# Reshaping a nanobody against a DUF1659 protein

A tyrosine, with its broad ring and lone hydroxyl, stands on a strand of our target, a DUF1659 domain-containing protein from Eubacteriales. The site also offers arginines, loops and a leucine-rich helix. Every structure and binding outcome here is computed, with nothing measured.

Target sequence: MVLESREFPSALQLVYDMGTDGDGKKITRRRSYSNVKPDAVDQDLYDVAITLIGLQTNVANQILVNEKTELVNV

Starting nanobody: QVQLQESGGGLVQAGGSLRLSCAASGSTSGIQVMGWYRQAPGKEREFVAGIYSDDDTNYADSVKGRFTISRDNDTVYLQMNSLKPEDTAVYYCAAVVLYFTGSPPFALYWGQGTQVTVSS

Residues are numbered sequentially along each chain, and headings name the binder's residues. The starting nanobody has no reliably predicted placement on the target.

## Tryptophan in place of Phe100

Phe100, in the binder's CDR3 loop, has no dependable contacts yet. Would you expect tryptophan to loosen the hold on the target? No, the predicted hold is about the same, and the starting design stays.

The larger ring does settle against the target's Leu12, Asn35, Val36, Leu45 and Val48, with a hydrogen bond to the Ser34 backbone. Why this brings no gain is unclear.

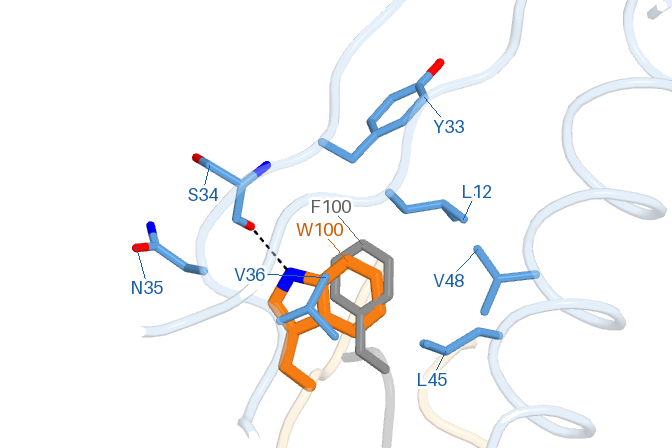
Tryptophan in place of Phe100 near the target's Leu12, Val36 and Leu45, with the old side chain gray, the new one orange and target residues blue. Here and below, any dashes link polar atoms that lie close in one sampled model; some don't hold up in repeat predictions, and the text doesn't count them.

## Leucine in place of Tyr99

Neighboring Tyr99 also lacks known partners. Which direction does predicted binding move with leucine? Downward, so the replacement is dropped.

This mutant has no reliable placement either, leaving no contacts to explain the decline.

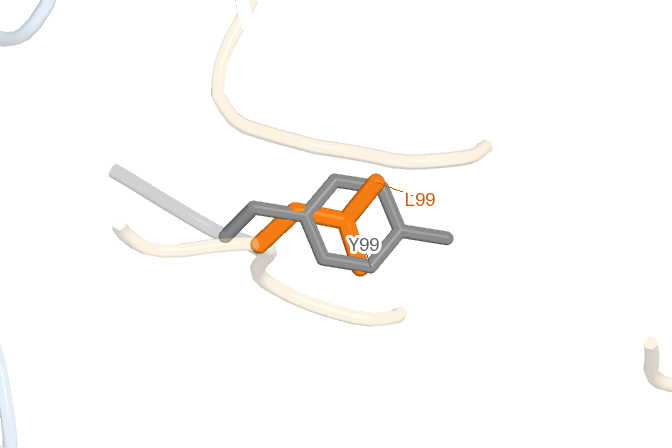
Leucine in place of Tyr99, with no target residue near enough to draw.

## Valine in place of Gln32, glutamate in place of Asp56, tryptophan in place of Phe100

These residues, in CDR1, CDR2 and CDR3 respectively, have no established contacts. What happens to binding when the binder carries all three replacements? It is predicted to improve, and this mutant becomes the best design so far.

Val32 rests against the target's Tyr33, Glu56 forms salt bridges with the target's Arg29 and Arg31, and Trp100 sits as it did alone. Since tryptophan by itself made little difference, one or both companions probably matter, perhaps by anchoring the binder along the strand.

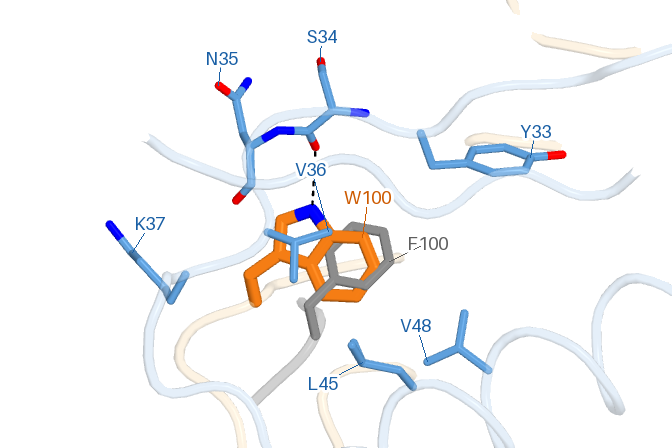
Tryptophan in place of Phe100 beside the target's Ser34, Val36, Leu45 and Val48.

## Isoleucine in place of Leu98

Leu98, in CDR3, lies against the target's Tyr33. Might the isoleucine mutant be expected to bind more poorly? No; binding should be similar, and leucine stays.

Isoleucine keeps that contact and adds the target's Val48. The two side chains share their size and greasy character, which probably makes either acceptable.

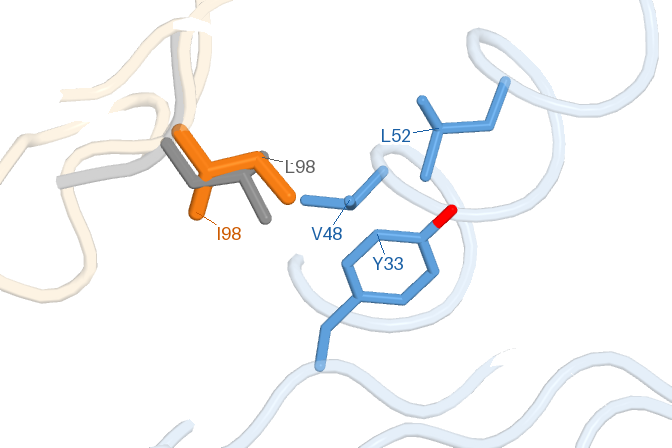
Isoleucine in place of Leu98 near the target's Tyr33, Val48 and Leu52.

## Tyrosine in place of Val33

Val33, in CDR1, only grazes Leu52 and Leu55 on the target's helix. Would you expect tyrosine to loosen the hold? No, it tightens the predicted hold greatly, giving a new best design so far.

The binder's Tyr33 presses against the target's Leu55 and hydrogen-bonds to its backbone. The binder's Val96 loses Leu55, while its Asn58 gains a hydrogen bond to the target's Gln56. Tyrosine probably spans a gap that valine cannot, bringing a ring for the leucine and a hydroxyl for the backbone.

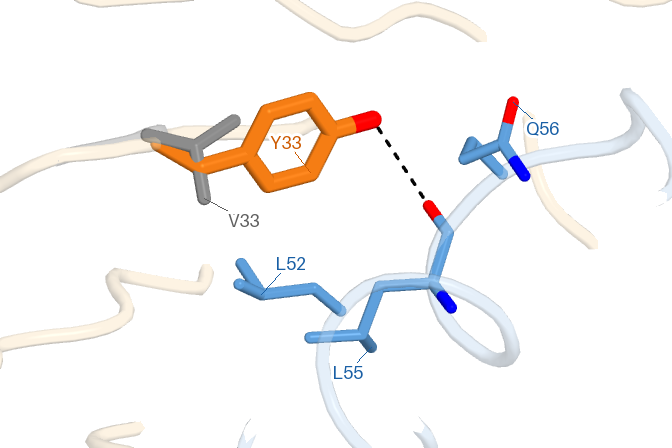
Tyrosine in place of Val33 near the target's Leu52, Leu55 and Gln56.

## Valine in place of Tyr33, glycine in place of Asp55, tyrosine in place of Trp100

The binder's Tyr33 holds the target's Leu55, its Asp55 in CDR2 has no steady partner, and its Trp100 nestles among the target's Leu12, Val36, Leu45 and Val48. Which direction does predicted binding move with these replacements? Steeply downward, and none is kept.

The binder no longer has a reliable placement. An earlier design found one with Val33, so that reversal is probably only part of the trouble.

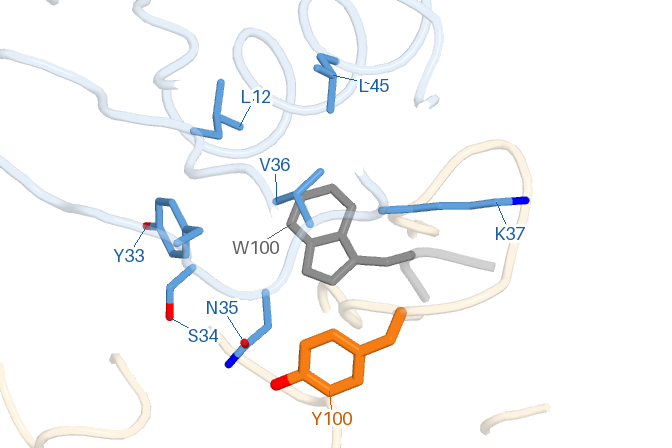
Tyrosine in place of Trp100 near the target's Leu12, Val36 and Leu45.

## Asparagine in place of both Tyr33 and Thr101

While the binder's Tyr33 engages the target's Leu55, Thr101 in CDR3 merely brushes the target's Lys37. What happens to binding with two asparagines? It is predicted to deteriorate sharply, so both are discarded.

Asn101 brushes Lys37 just as lightly, but Asn33 finds no steady partner. The likelier cause is position 33, where asparagine can offer hydrogen bonds but lacks tyrosine's reach and ring.

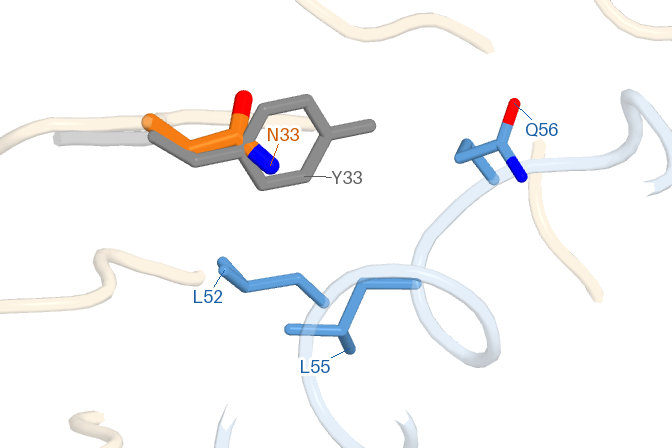
Asparagine in place of the binder's Tyr33 near the target's Leu52, Leu55 and Gln56.

## Glycine in place of Asp54, tyrosine in place of Val96

Asp54, in CDR2, forms salt bridges with the target's Arg29 and Arg31, and Val96, in CDR3, touches the target's Leu52. Might this mutant be expected to bind more poorly? Yes, far poorer binding is expected, and it is set aside.

Tyr96 lies against the target's Thr51, Leu52 and Leu55, hydrogen-bonding to Thr51 and the Val48 backbone. Gly54 holds nothing steadily. The lost charge pairing may outweigh the new contacts, or the bulky ring may fit awkwardly; this mutant cannot tell us which.

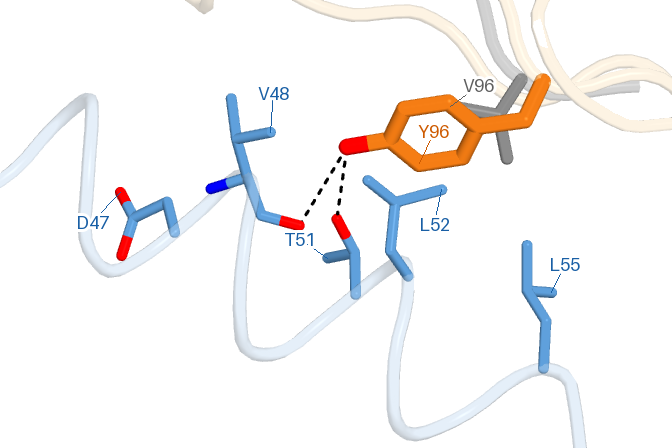
Tyrosine in place of Val96 beside the target's Val48, Thr51, Leu52 and Leu55.

## Phenylalanine in place of Tyr52, tyrosine in place of Phe106

Tyr52, in CDR2, leans on the target's Arg31, and Phe106, in CDR3, covers the target's Asp47, Val48 and Thr51. Would you expect removing one hydroxyl and adding another to loosen the hold? Yes, the predicted hold loosens greatly, and neither replacement stays.

Both rings keep their partners, and Tyr106 adds a hydrogen bond to Thr51. The binder's Asn58 switches its bond from the target's Gln56 to the Thr57 backbone. These modest differences do not explain so large a decline.

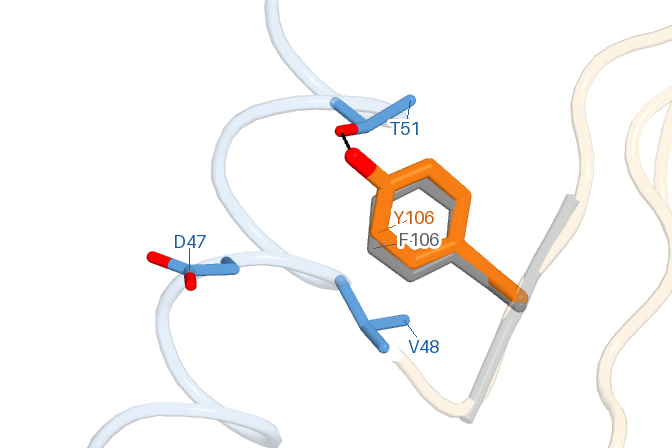
Tyrosine in place of Phe106 beside the target's Asp47, Val48 and Thr51.

## Leucine in place of Trp100, tyrosine in place of Thr101, proline in place of Ser103

In CDR3, Trp100 occupies its hydrophobic pocket, Thr101 skims the target's Lys37, and Ser103 hydrogen-bonds to the target's Asp44. Which direction does predicted binding move with these three? Far downward, so the best design so far stands.

Leu100 touches the target's Tyr33 and Val36 and makes a backbone hydrogen bond with Lys37, but misses Leu12, Leu45 and Val48. Tyr101 rests on Lys37, and Pro103 loses Asp44. An underfilled pocket is a plausible cause, though proline also removes a hydroxyl and constrains the loop.

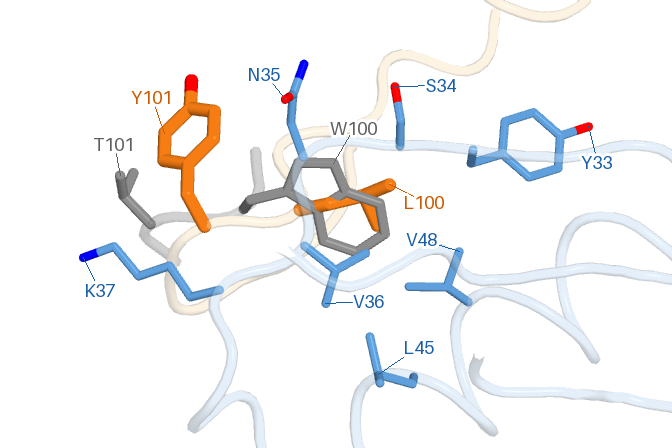
Leucine in place of Trp100 and tyrosine in place of Thr101 near the target's Tyr33, Val36 and Lys37.

## Glycine in place of Val32, proline in place of Trp100

The binder's Val32 meets the target's Tyr33, while Trp100 reaches both the pocket and the target's Ser34 backbone. What happens to binding with glycine and proline here? It is predicted to weaken severely, and both are dropped.

Gly32 has no steady contact, and Pro100 scarcely reaches the target's Asn35. The binder's Pro105 and Phe106 also lose the target's Asp44 and Asp47, respectively. Shrinking both side chains probably leaves too little buried surface and may unsettle CDR3.

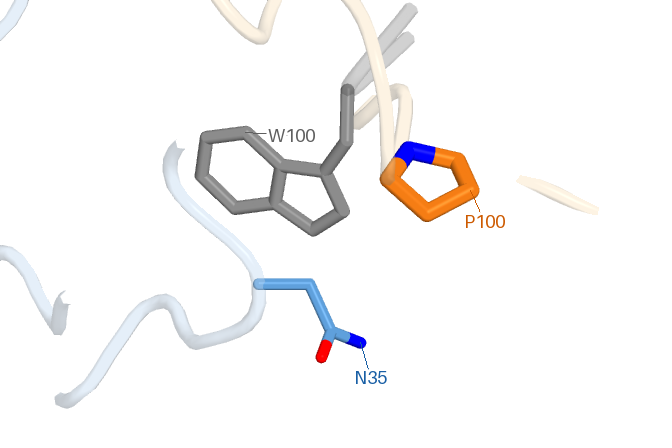
Proline in place of Trp100 near the target's Asn35, with the old binder laid onto the new pose.

## Valine in place of Tyr33, aspartate in place of Glu56, phenylalanine in place of Trp100

These binder residues engage, in turn, the target's Leu55, its two arginines and its pocket. Might this mutant be expected to bind more poorly? Yes, much poorer binding is expected, and it is not carried forward.

No reliable placement remains. Only Val32 now differs from the starting sequence, which suggests that it cannot anchor the binder alone.

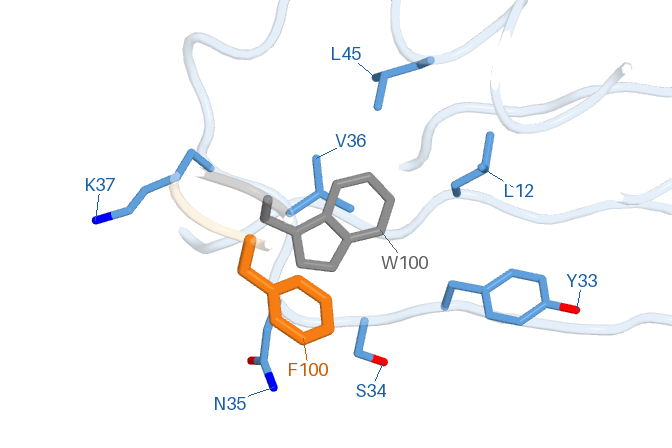
Phenylalanine in place of Trp100 near the target's Leu12, Val36 and Leu45.

## Glutamate in place of Tyr52, leucine in place of Tyr99

The binder's Tyr52 lies on the target's Arg31, and Tyr99 has no steady partner. Would you expect these replacements to loosen the hold? No, the predicted hold tightens, and this becomes the best design so far.

Glu52 forms a salt bridge with Arg31 and a hydrogen bond with the target's Tyr33, resting against both. Leu99 only grazes the target's Lys37. Elsewhere, the binder's Leu98 gains the target's Val48, while Asp54 loses Arg29 and Trp100 loses its bond to Ser34. Glutamate's charge pairing is the likelier benefit, particularly as Leu99 alone fared worse in the starting design, but glutamate is not tested separately.

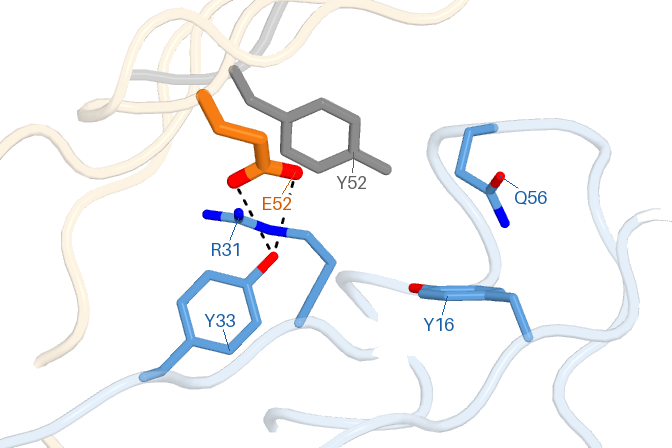
Glutamate in place of Tyr52 beside the target's Arg31 and Tyr33.

## Methionine in place of Leu98

The binder's Leu98 now touches the target's Tyr33 and Val48. Which direction does predicted binding move with methionine? Sharply downward, so leucine remains.

Met98 keeps only Val48, and the binder's Trp100 loses the target's Leu12, Tyr33 and Val48. Since isoleucine was tolerated earlier, greasiness alone seems insufficient: a compact, branched side chain may help seat the nearby tryptophan.

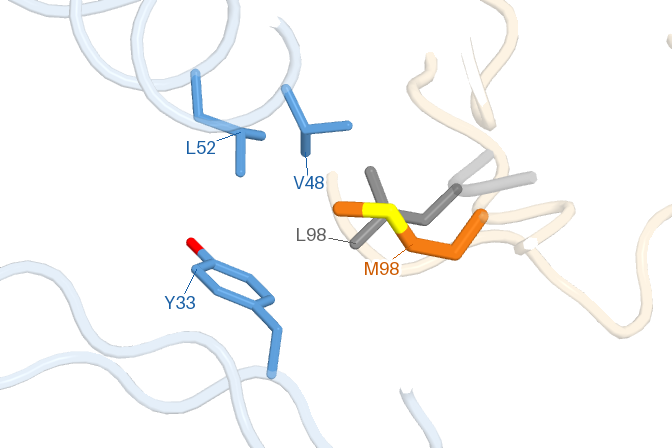
Methionine in place of Leu98 near the target's Tyr33, Val48 and Leu52.

## Methionine in place of Asn58, asparagine in place of Leu98

The binder's Asn58, in CDR2, hydrogen-bonds to the target's Gln56 and Asn58, while Leu98 bridges the target's Tyr33 and Val48. What happens to binding with this pair? It is predicted to deteriorate greatly, and neither is kept.

The binder shifts. Met58 makes only glancing contact with the target's Arg31 and Gln56, and Asn98 bonds to the backbone of the target's Ser34 and Asn35. Trp100 again loses the target's Leu12 and Tyr33. Each position probably receives the opposite chemistry from what its surroundings favor, though their effects cannot be separated.

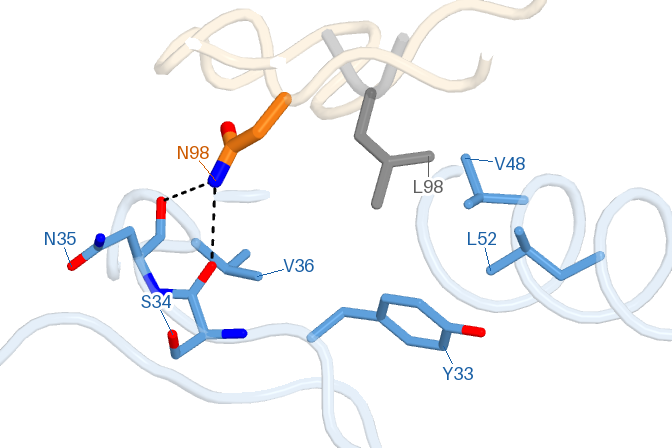
Asparagine in place of Leu98 near the target's Tyr33, Ser34, Asn35 and Val48.

## Phenylalanine in place of Val32, glutamine in place of Glu52, glutamate in place of Leu99

The binder's Val32 and Glu52 both meet the target's Tyr33, Glu52 also pairs with Arg31, and Leu99 skims the target's Lys37. Might this mutant be expected to bind more poorly? Yes, far more poorly, so it is set aside.

With no reliable placement, the cause is uncertain. Glutamine cannot form a salt bridge, phenylalanine may crowd the target's tyrosine, and the added charge at 99 could also contribute.

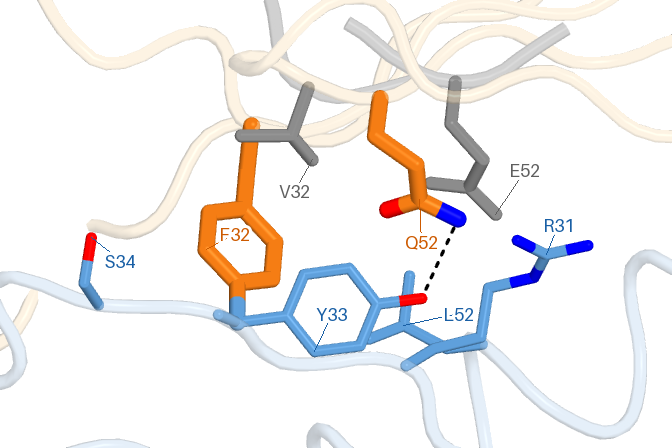
Glutamine in place of Glu52 and phenylalanine in place of Val32 near the target's Arg31 and Tyr33.

## What this target wants from a binder

The best design overall carries Val32, Tyr33, Glu52, Glu56, Leu99 and Trp100 as replacements. Its interface is confidently modelled, and it is predicted to bind far better than the starting nanobody.

Final sequence: QVQLQESGGGLVQAGGSLRLSCAASGSTSGIVYMGWYRQAPGKEREFVAGIESDDETNYADSVKGRFTISRDNDTVYLQMNSLKPEDTAVYYCAAVVLLWTGSPPFALYWGQGTQVTVSS

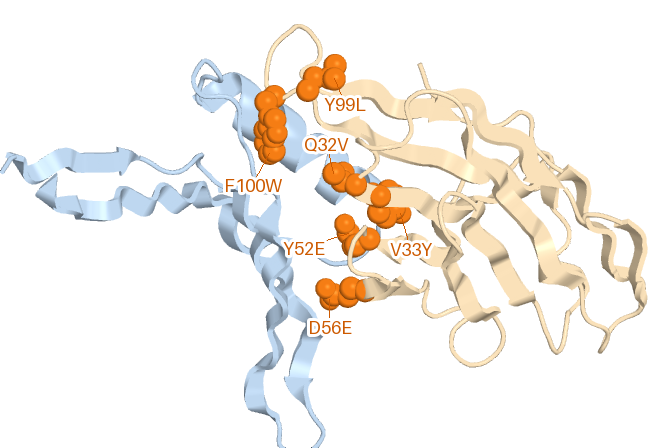
The final complex, with the target pale blue, the binder pale orange and side chains that differ from the start as orange spheres.

The predictions favor tyrosine at binder position 33, the clearest single gain, where it meets both the side chain and backbone of the target's Leu55. The binder's framework Tyr37 does likewise. Facing the target's Arg29 and Arg31, they favor an acidic CDR2, with Glu52, Asp54 and Glu56, although none was tested alone.

In CDR3, they favor tryptophan at 100 for the pocket lined by the target's Leu12, Val36, Leu45 and Val48, provided other contacts support it. A branched hydrophobic residue suits position 98, beside the target's Tyr33, which the binder's Val32 also touches. The binder's Pro105, Phe106 and Leu108 cover the helix.

The predictions argue against methionine at 98, and against combinations that shrink positions 33 or 100 or strip charge from CDR2. They also warn against trusting an extra hydrogen bond, since the mutants with tyrosine at 96 or 106 add such bonds and are still expected to bind far more poorly.